# Reading a minibinder interface on a Burkholderia chemotaxis protein

The binder covers two helices of a Burkholderia chemotaxis protein and the loop and strand between them. This surface offers hydrophobic patches, an exposed backbone edge and scattered charges. Because models supply every structure and binding effect here, experiments could tell a different story.

Target sequence (possibly a single domain): MANPSNVRELPKTNPTIEDLMDLMDELDTRLSGIGNLARVCADIAGDKQGGTVQVDVAAMSGTMSFFAAEIASARISITDIYQSVGALRHGR

Starting minibinder, 88 residues: MITVKDGIITIDLDEEMAEALKALRKAVDEGGSIEKILKDLKGVFGVFLYGLKKKRDDDEEDNEDIDLLIDKAQDLYDALAEFIAENN

In silico complex, binder last:
């Protein structure tokens, strides 16, 4: 008869220090991308102060939706990082 | 002033929009924290959202493109606000 294991809480993954570093790298990459998009927005205005900007409605709409989704994903990434830190602190 | 015609939005870079974009530009050029950059980005889209809502309210006729843009700009503004609030 197999002995029931002393099961620590089994999340989908057992995080390692390396897993945490990967999550932090992913967040950094995502935030850098958001920052680069903000720079593109700023550069457009810097060249056209006092002028006008024309954009397809579909392109503007899609860009804003993509941006919102990226920011929401960054929030989720931060939550995952906090959970992994908690797991590492308690599961060691 | 914002004009929407034939699937194209035209945005006048008036004083309010230009000031918001200048703040964003400064934050990016000075290597500001991501939090500062996102706050200034929220400011840009706040001015944009206000301009869209004013255009909708001033127009006598409904415009589906303006409604779509307001919906997506509001989503982005709210996402920025929530991220900033949770990370301050």
């Amino acid at each position: 008869m197999a002995n029931p294991s002393n099961v620590r809480e089994l999340p989908k993954t057992n995080p390692t220090i390396e897993d945490l570093m990967d999550l932090m790298d992913e967040l950094d990459t995502r935030l850098s991308g958001i920052g680069n998009l903000a720079r593109v927005c700023a550069d457009i205005a810097g060249d056209k102060q006092g002028g006008t900007v024309q954009v397809d409605v579909a392109a503007m709409s899609g860009t804003m939706s993509f941006f919102a989704a990226e920011i929401a994903s960054a929030r989720i990434s931060i939550t995952d990082i906090y959970q992994s830190v908690g797991a590492l602190r308690h599961g060691r | 002033m914002i004009t929407v015609k034939d699937g194209i939005i035209t945005i006048d870079l008036d004083e309010e929009m230009a000031e918001a974009l200048k703040a964003l530009r400064k934050a990016v050029d000075e290597g500001g924290s991501i939090e500062k950059i996102l706050k200034d980005l929220k400011g840009v889209f706040g001015v944009f959202l206000y301009g869209l809502k004013k255009k909708r309210d001033d127009d006598e006729e409904d415009n589906e493109d303006i409604d779509l843009l307001i919906d997506k700009a509001q989503d982005l503004y709210d996402a920025l606000a929530e991220f900033i609030a949770e990370n301050n």

The binder's second strand pairs with the target's strand. Its first helix lies along the target from Ala38 to Ala45, and its other two helices cover much of the stretch from Val57 to Ile78. Each variant alters the running best, initially the starting design. Residues belong to the binder unless assigned to the target.

## p.Ile8Leu, p.Asp12Thr and p.Leu69Met

On the strand, Ile8 rests on target Gln54 and Asp12 grazes target Gly51 and Thr52. Leu69, in the third helix, meets target Val57 and Met60.

If you make these changes, predicted binding stays put. Leu8 adds target Asp56, Met69 adds target Met64, and Thr12 remains peripheral. Both hydrophobic swaps are conservative, which may explain the tolerance.

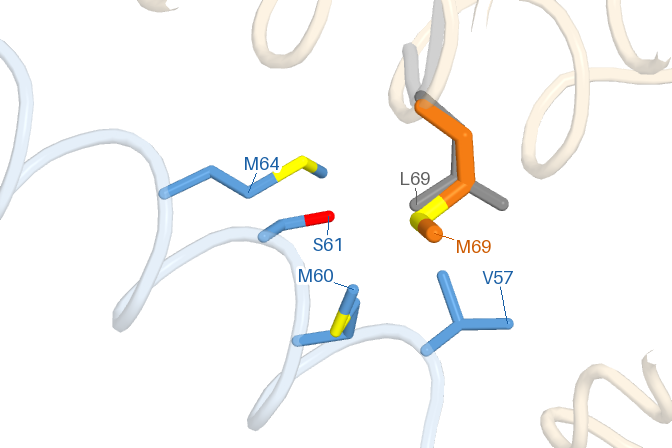
p.Leu69Met near target Val57, Met60 and Met64, with the old side chain gray, the new one orange and target residues blue. Dashes in these pictures mark polar contacts in a single prediction; the discussion ignores those that don't recur across predictions.

## p.Asp29Gln, p.Leu41Tyr and p.Lys72Tyr

Asp29 forms a salt bridge with target Arg39. Leu41, in the second helix, touches target Ala38 and Phe67, while Lys72, in the third, lies against target Ser61 and Met64.

With these changes in place, modelled binding is far weaker than for the running best. Gln29 loses the bridge, Tyr41 keeps only Phe67, and Tyr72 retains lysine's partners. Lost charge pairing or a poorly fitting ring could be responsible.

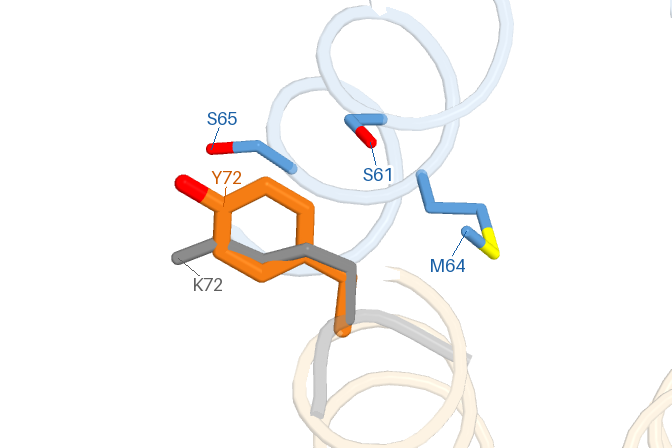
p.Lys72Tyr beside target Ser61, Met64 and Ser65.

## p.Val28Thr

Val28, in the first helix, sits against target Arg39.

Predicted binding strength for this variant seems higher than for the running best, and the change is carried forward. Thr28 keeps the contact, while Asp29 now lies near the like-charged target Asp43. Threonine is about valine's size but carries a hydroxyl, which plausibly suits arginine's polar surroundings.

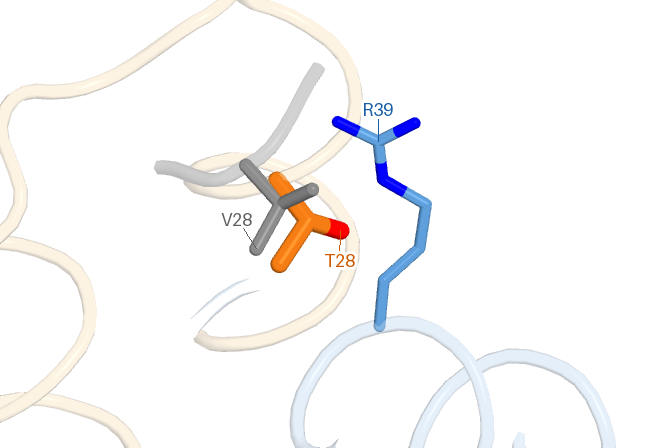
p.Val28Thr beside target Arg39.

## p.Lys72Phe, p.Ala79Thr and p.Glu82Ala

Along the third helix, Lys72 touches target Ser61 and Met64, Ala79 touches target Ala68 and Ile71, and Glu82 pairs with target Arg75.

These changes render the binder more potent in the prediction, and all three are kept. Phe72 extends to target Ser65, Thr79 holds only Ile71, and Ala82 gives up the salt bridge. A ring against methionine may pack well, although no change can be credited individually.

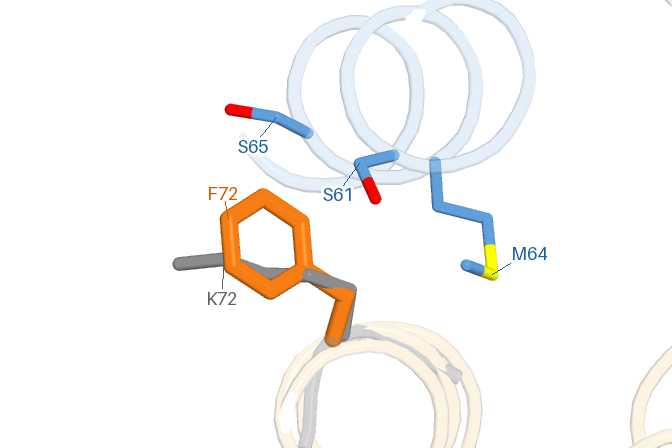
p.Lys72Phe against target Ser61, Met64 and Ser65.

## p.Arg25Asn, p.Ile37Tyr and p.Phe83Trp

Arg25, in the first helix, hydrogen-bonds to the backbone of target Ala42 and pairs with target Asp43 and Asp47. Ile37 skims target Gly35 and Ala38. Phe83, in the third helix, contacts target Ile71, Ala74, Arg75 and Ile78.

If you make these changes, expected binding falls steeply, and no reliable complex emerges. Removing the positive charge while enlarging two side chains may disrupt both pairing and fit.

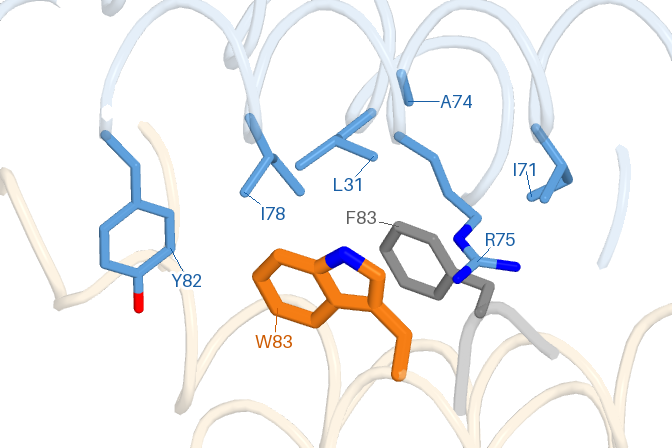
p.Phe83Trp with target Ile71, Ala74, Arg75 and Ile78.

## p.Leu21Phe

Leu21, in the first helix, rests on target Ala45 and Asp47.

With p.Leu21Phe in place, computed binding is about the same as for the running best. The ring keeps only Ala45, and the binder's strand gains some contacts while losing others. The site apparently accepts a larger hydrophobic group without rewarding it.

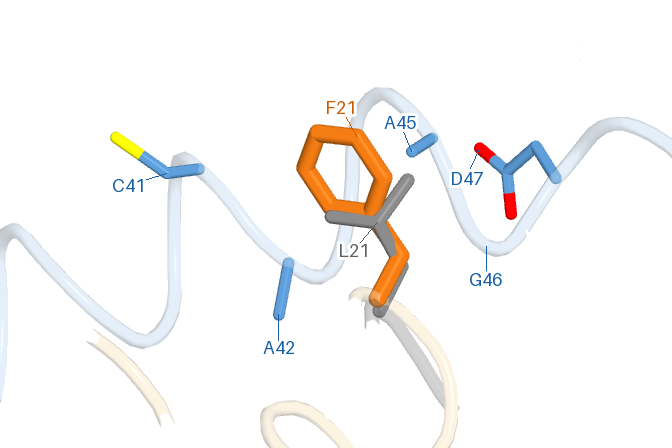
p.Leu21Phe near target Ala42, Ala45 and Asp47.

## p.Thr28Trp

Thr28 lies against target Arg39, with a backbone hydrogen bond between them.

Predicted binding strength for this variant seems far lower than for the running best. Trp28 spreads across target Gly35, Asn36 and Arg39, but that bond disappears, as does Leu13's backbone bond to target Gly50. The bulky ring probably displaces neighboring parts of the interface.

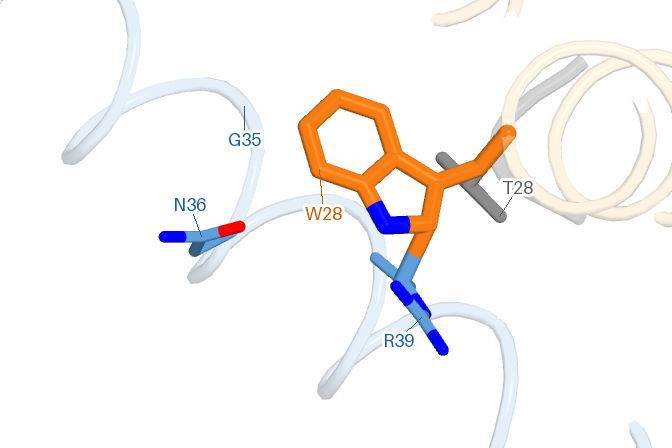
p.Thr28Trp against target Gly35, Asn36 and Arg39.

## p.Gly7Tyr, p.Thr10Trp and p.Ala82Glu

Gly7, just before the strand, bonds to the backbone of target Val57. Thr10 hydrogen-bonds to target Gln54, and Ala82 scarcely reaches target Arg75.

These changes render the binder much less potent in the model, which cannot place it with confidence. Glu82 was present in earlier designs, so suspicion falls on the two rings, which may obstruct strand pairing.

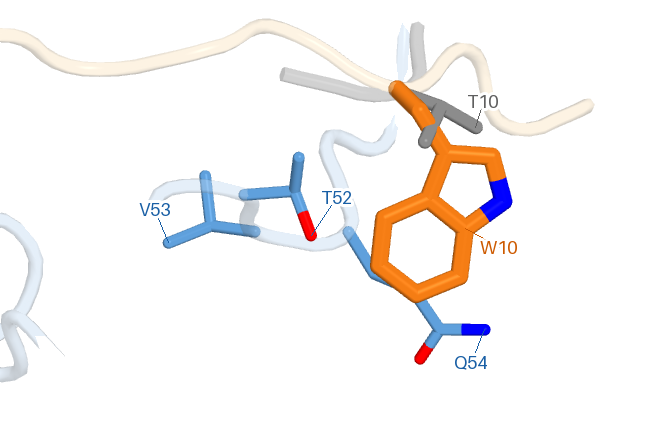
p.Thr10Trp beside target Thr52, Val53 and Gln54.

## p.Leu21Arg, p.Leu41Ile and p.Leu69Asp

These leucines sit one per helix. Leu21 meets target Ala45 and Asp47, Leu41 target Ala38 and Phe67, and Leu69 target Val57 and Met60.

If you make these changes, predicted binding drops sharply, leaving no trustworthy arrangement. Burying charge is costly, particularly for an aspartate facing valine and methionine, and isoleucine's branching may also fit poorly.

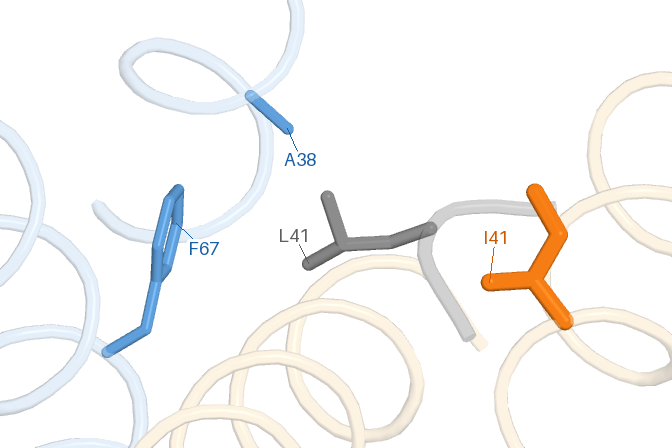
p.Leu41Ile near target Ala38 and Phe67, with the variant overlaid on the earlier design's pose.

## p.Arg25Lys, p.Asp29Lys and p.Ile34Glu

Arg25 engages target Ala42, Asp43 and Asp47, Asp29 pairs with target Arg39, and Ile34, in the second helix, touches target Leu31.

With these changes in place, modelled binding is about the same as for the running best. Lys25 keeps the Asp47 bridge and bonds to the backbone of target Ala42 and Ala45. Lys29 only brushes Asp43, and Glu34 still meets Leu31. Preserving the positive charge at 25 may cushion the other changes.

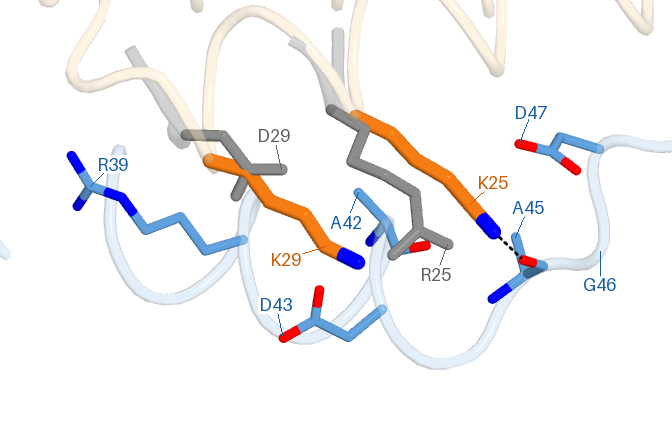
p.Arg25Lys and p.Asp29Lys near target Arg39, Asp43 and Asp47.

## p.Arg25Glu, p.Phe48Leu and p.Leu76Val

Arg25 pairs with target Asp43 and Asp47. Phe48, in the second helix, covers target Met60 and Met64, and Leu76, in the third, covers target Met64, Phe67 and Ala68.

Predicted binding strength for this variant seems far lower than for the running best. Glu25 brings negative charge near Asp43, Leu48 loses Met64, and Val76 loses Ala68. Repulsion and thinner packing probably combine.

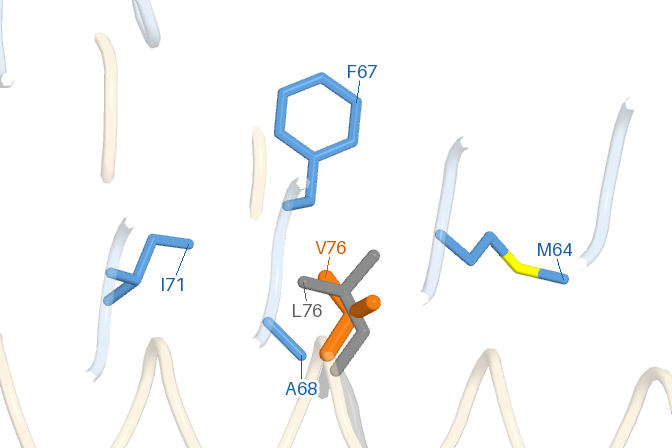
p.Leu76Val beside target Met64, Phe67 and Ala68.

## p.Ile8Thr, p.Leu24Ile and p.Arg25Ile

Ile8 touches target Gln54 and Asp56. In the first helix, Leu24 rests on target Ala42, while Arg25 pairs with target Asp43 and Asp47.

These changes render the binder far less potent in the prediction, with no dependable docking. Isoleucine cannot replace arginine's salt bridges, and two adjacent beta-branched residues may also strain the helix.

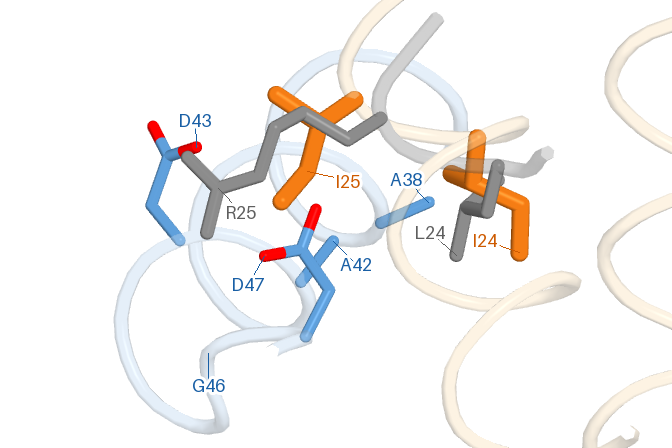
p.Arg25Ile and p.Leu24Ile near target Ala42, Asp43 and Asp47, superimposed on the earlier design's pose.

## p.Ile9Phe, p.Ile37Val and p.Glu86Asp

Ile9 bonds to the backbone of target Val55 and nestles against target Val55, Val57 and Met60. Ile37 skims target Gly35 and Ala38, and Glu86, in the third helix, pairs with target Arg75.

If you make these changes, computed binding goes down a long way. Phe9 and Asp86 keep their partners and Val37 still grazes Ala38, so local contacts explain little. Leu13 loses its backbone bond to target Gly50, suggesting that the strand shifts.

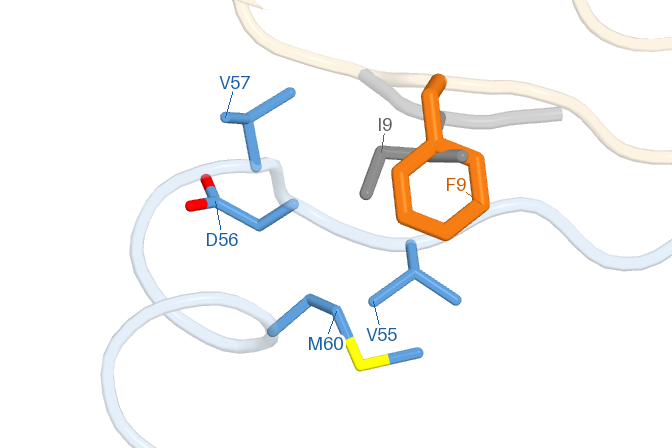
p.Ile9Phe among target Val55, Val57 and Met60.

## p.Ile9Leu, p.Asp12Gln and p.Asp40Ala

Ile9 contacts target Val55, Val57 and Met60. Asp12 grazes target Gly51 and Thr52, and Asp40, in the second helix, has no lasting target partner.

With these changes in place, predicted binding is stronger, and this variant becomes the running best. Leu9 keeps its backbone bond but lets go of Val57, Gln12 stays peripheral, and Ala40 stays clear. Lys22 gains a hydrogen bond to the backbone of target Asp47. Better seating or less negative charge near an acidic surface could each contribute.

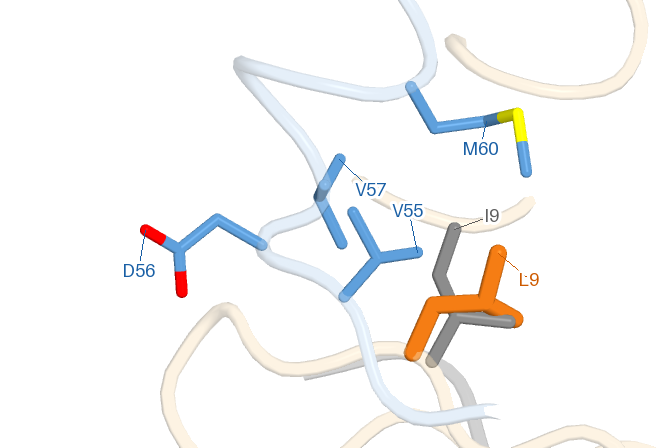
p.Ile9Leu among target Val55, Val57 and Met60.

## p.Ile37Val, p.Phe72Trp and p.Glu86Lys

Ile37 now rests on target Gly35, Phe72 covers target Ser61, Met64 and Ser65, and Glu86 pairs with target Arg75.

Modelled binding strength for this variant seems much lower than for the running best. Val37 loses Gly35, Trp72 finds no additional partner, and Lys86 faces Arg75 with the same charge. That repulsion is a plausible cause, though it is not tested alone.

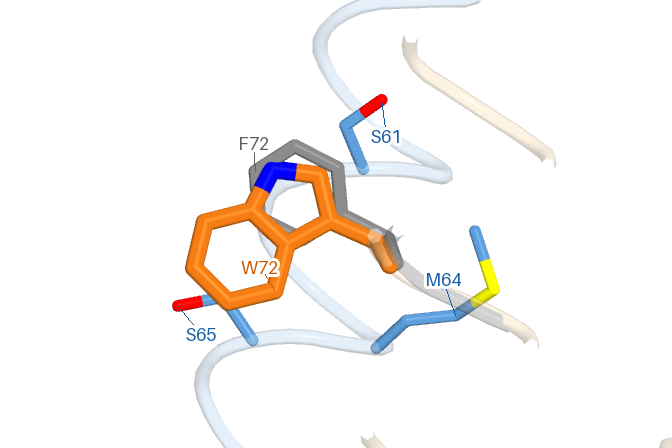
p.Phe72Trp against target Ser61, Met64 and Ser65.

## p.Ile8Lys

Ile8 lies across from target Gln54 on the paired strands.

p.Ile8Lys renders the binder less potent in the prediction. Lys8 forms a salt bridge with target Asp56 but leaves Gln54, and Leu13 loses its backbone bond to target Gly50. The new charge pair apparently cannot repay the disturbance along the strand.

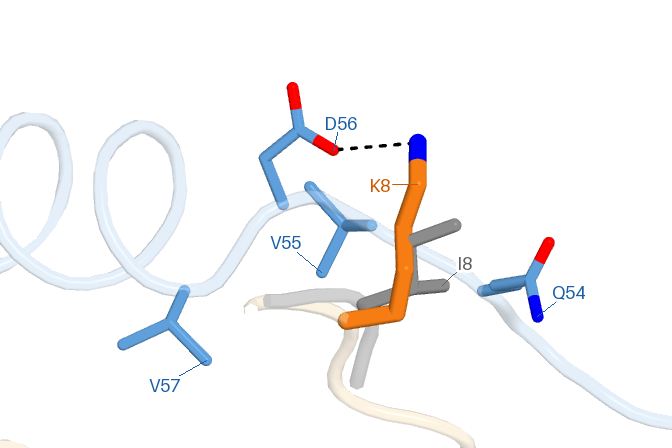
p.Ile8Lys beside target Gln54 and Asp56.

## p.Leu9Arg, p.Phe48Pro and p.Glu86Val

Leu9 contacts target Val55 and Met60, Phe48 covers target Met60 and Met64, and Glu86 pairs with target Arg75.

If you make these changes, expected binding plunges, and the binder's placement becomes uncertain. Each is a plausible liability: arginine brings charge to a hydrophobic patch, proline disrupts helices, and valine cannot form the salt bridge.

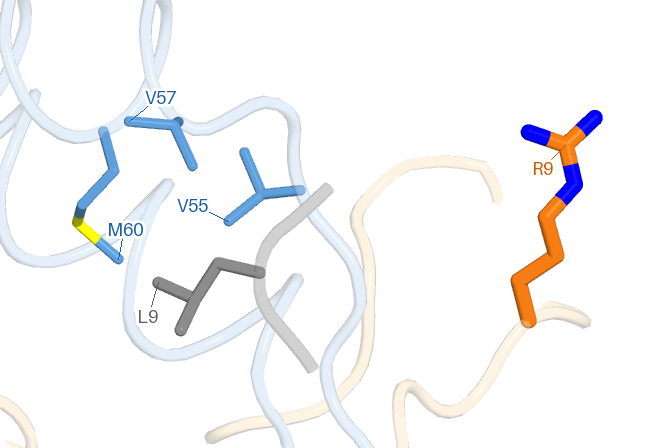
p.Leu9Arg near target Val55, Val57 and Met60, overlaid on the earlier design's pose.

## p.Lys22Ile, p.Leu69Ala and p.Phe83Ile

Lys22, in the first helix, bonds to the backbone of target Asp47. Leu69 meets target Val57 and Met60, and Phe83 contacts target Ile71, Ala74, Arg75 and Ile78.

With these changes in place, predicted binding is far weaker than for the running best, and no convincing complex forms. Losing a hydrogen-bonding side chain while shrinking two hydrophobic ones probably removes too much support.

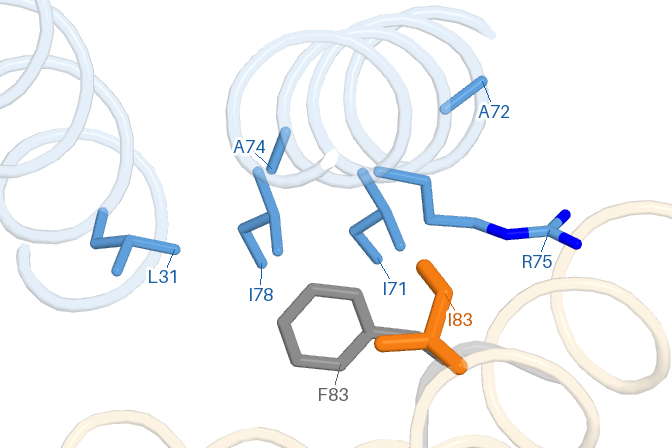
p.Phe83Ile near target Ile71, Ala74, Arg75 and Ile78, superimposed on the earlier design's pose.

## What the predictions favor

The best design overall carries p.Ile9Leu, p.Asp12Gln, p.Val28Thr, p.Asp40Ala, p.Lys72Phe, p.Ala79Thr and p.Glu82Ala. It is predicted to bind far better than the start, with a confidently modelled interface.

Final sequence: MITVKDGILTIQLDEEMAEALKALRKATDEGGSIEKILKALKGVFGVFLYGLKKKRDDDEEDNEDIDLLIDFAQDLYDTLAAFIAENN

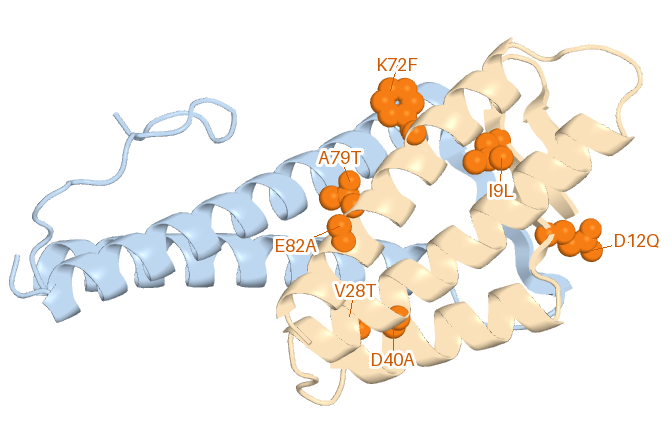
The final complex, with the target pale blue, the binder pale orange and side chains that differ from the start as orange spheres.

The predictions favor intact backbone pairing from binder Gly7 to Leu13, with aliphatic side chains at 8 and 9. They also favor hydrophobic cover for the target helix bearing Met60, Met64, Phe67 and Ile71: phenylalanine at binder positions 48, 72 and 83, leucine at 41 and 76, and leucine or methionine at 69.

Among polar contacts, they favor arginine or lysine at 25 facing target Asp43 and Asp47, glutamate at 86 facing target Arg75, and a compact threonine at 28 beside target Arg39. Most of these preferences are inferred from grouped changes, while those at 8 and 28 have support from single changes.

The things to avoid, by these predictions, are tryptophan at 28, lysine at 8, charges on hydrophobic patches, reversed charges at 25 or 86, and added contacts that come at the expense of strand pairing.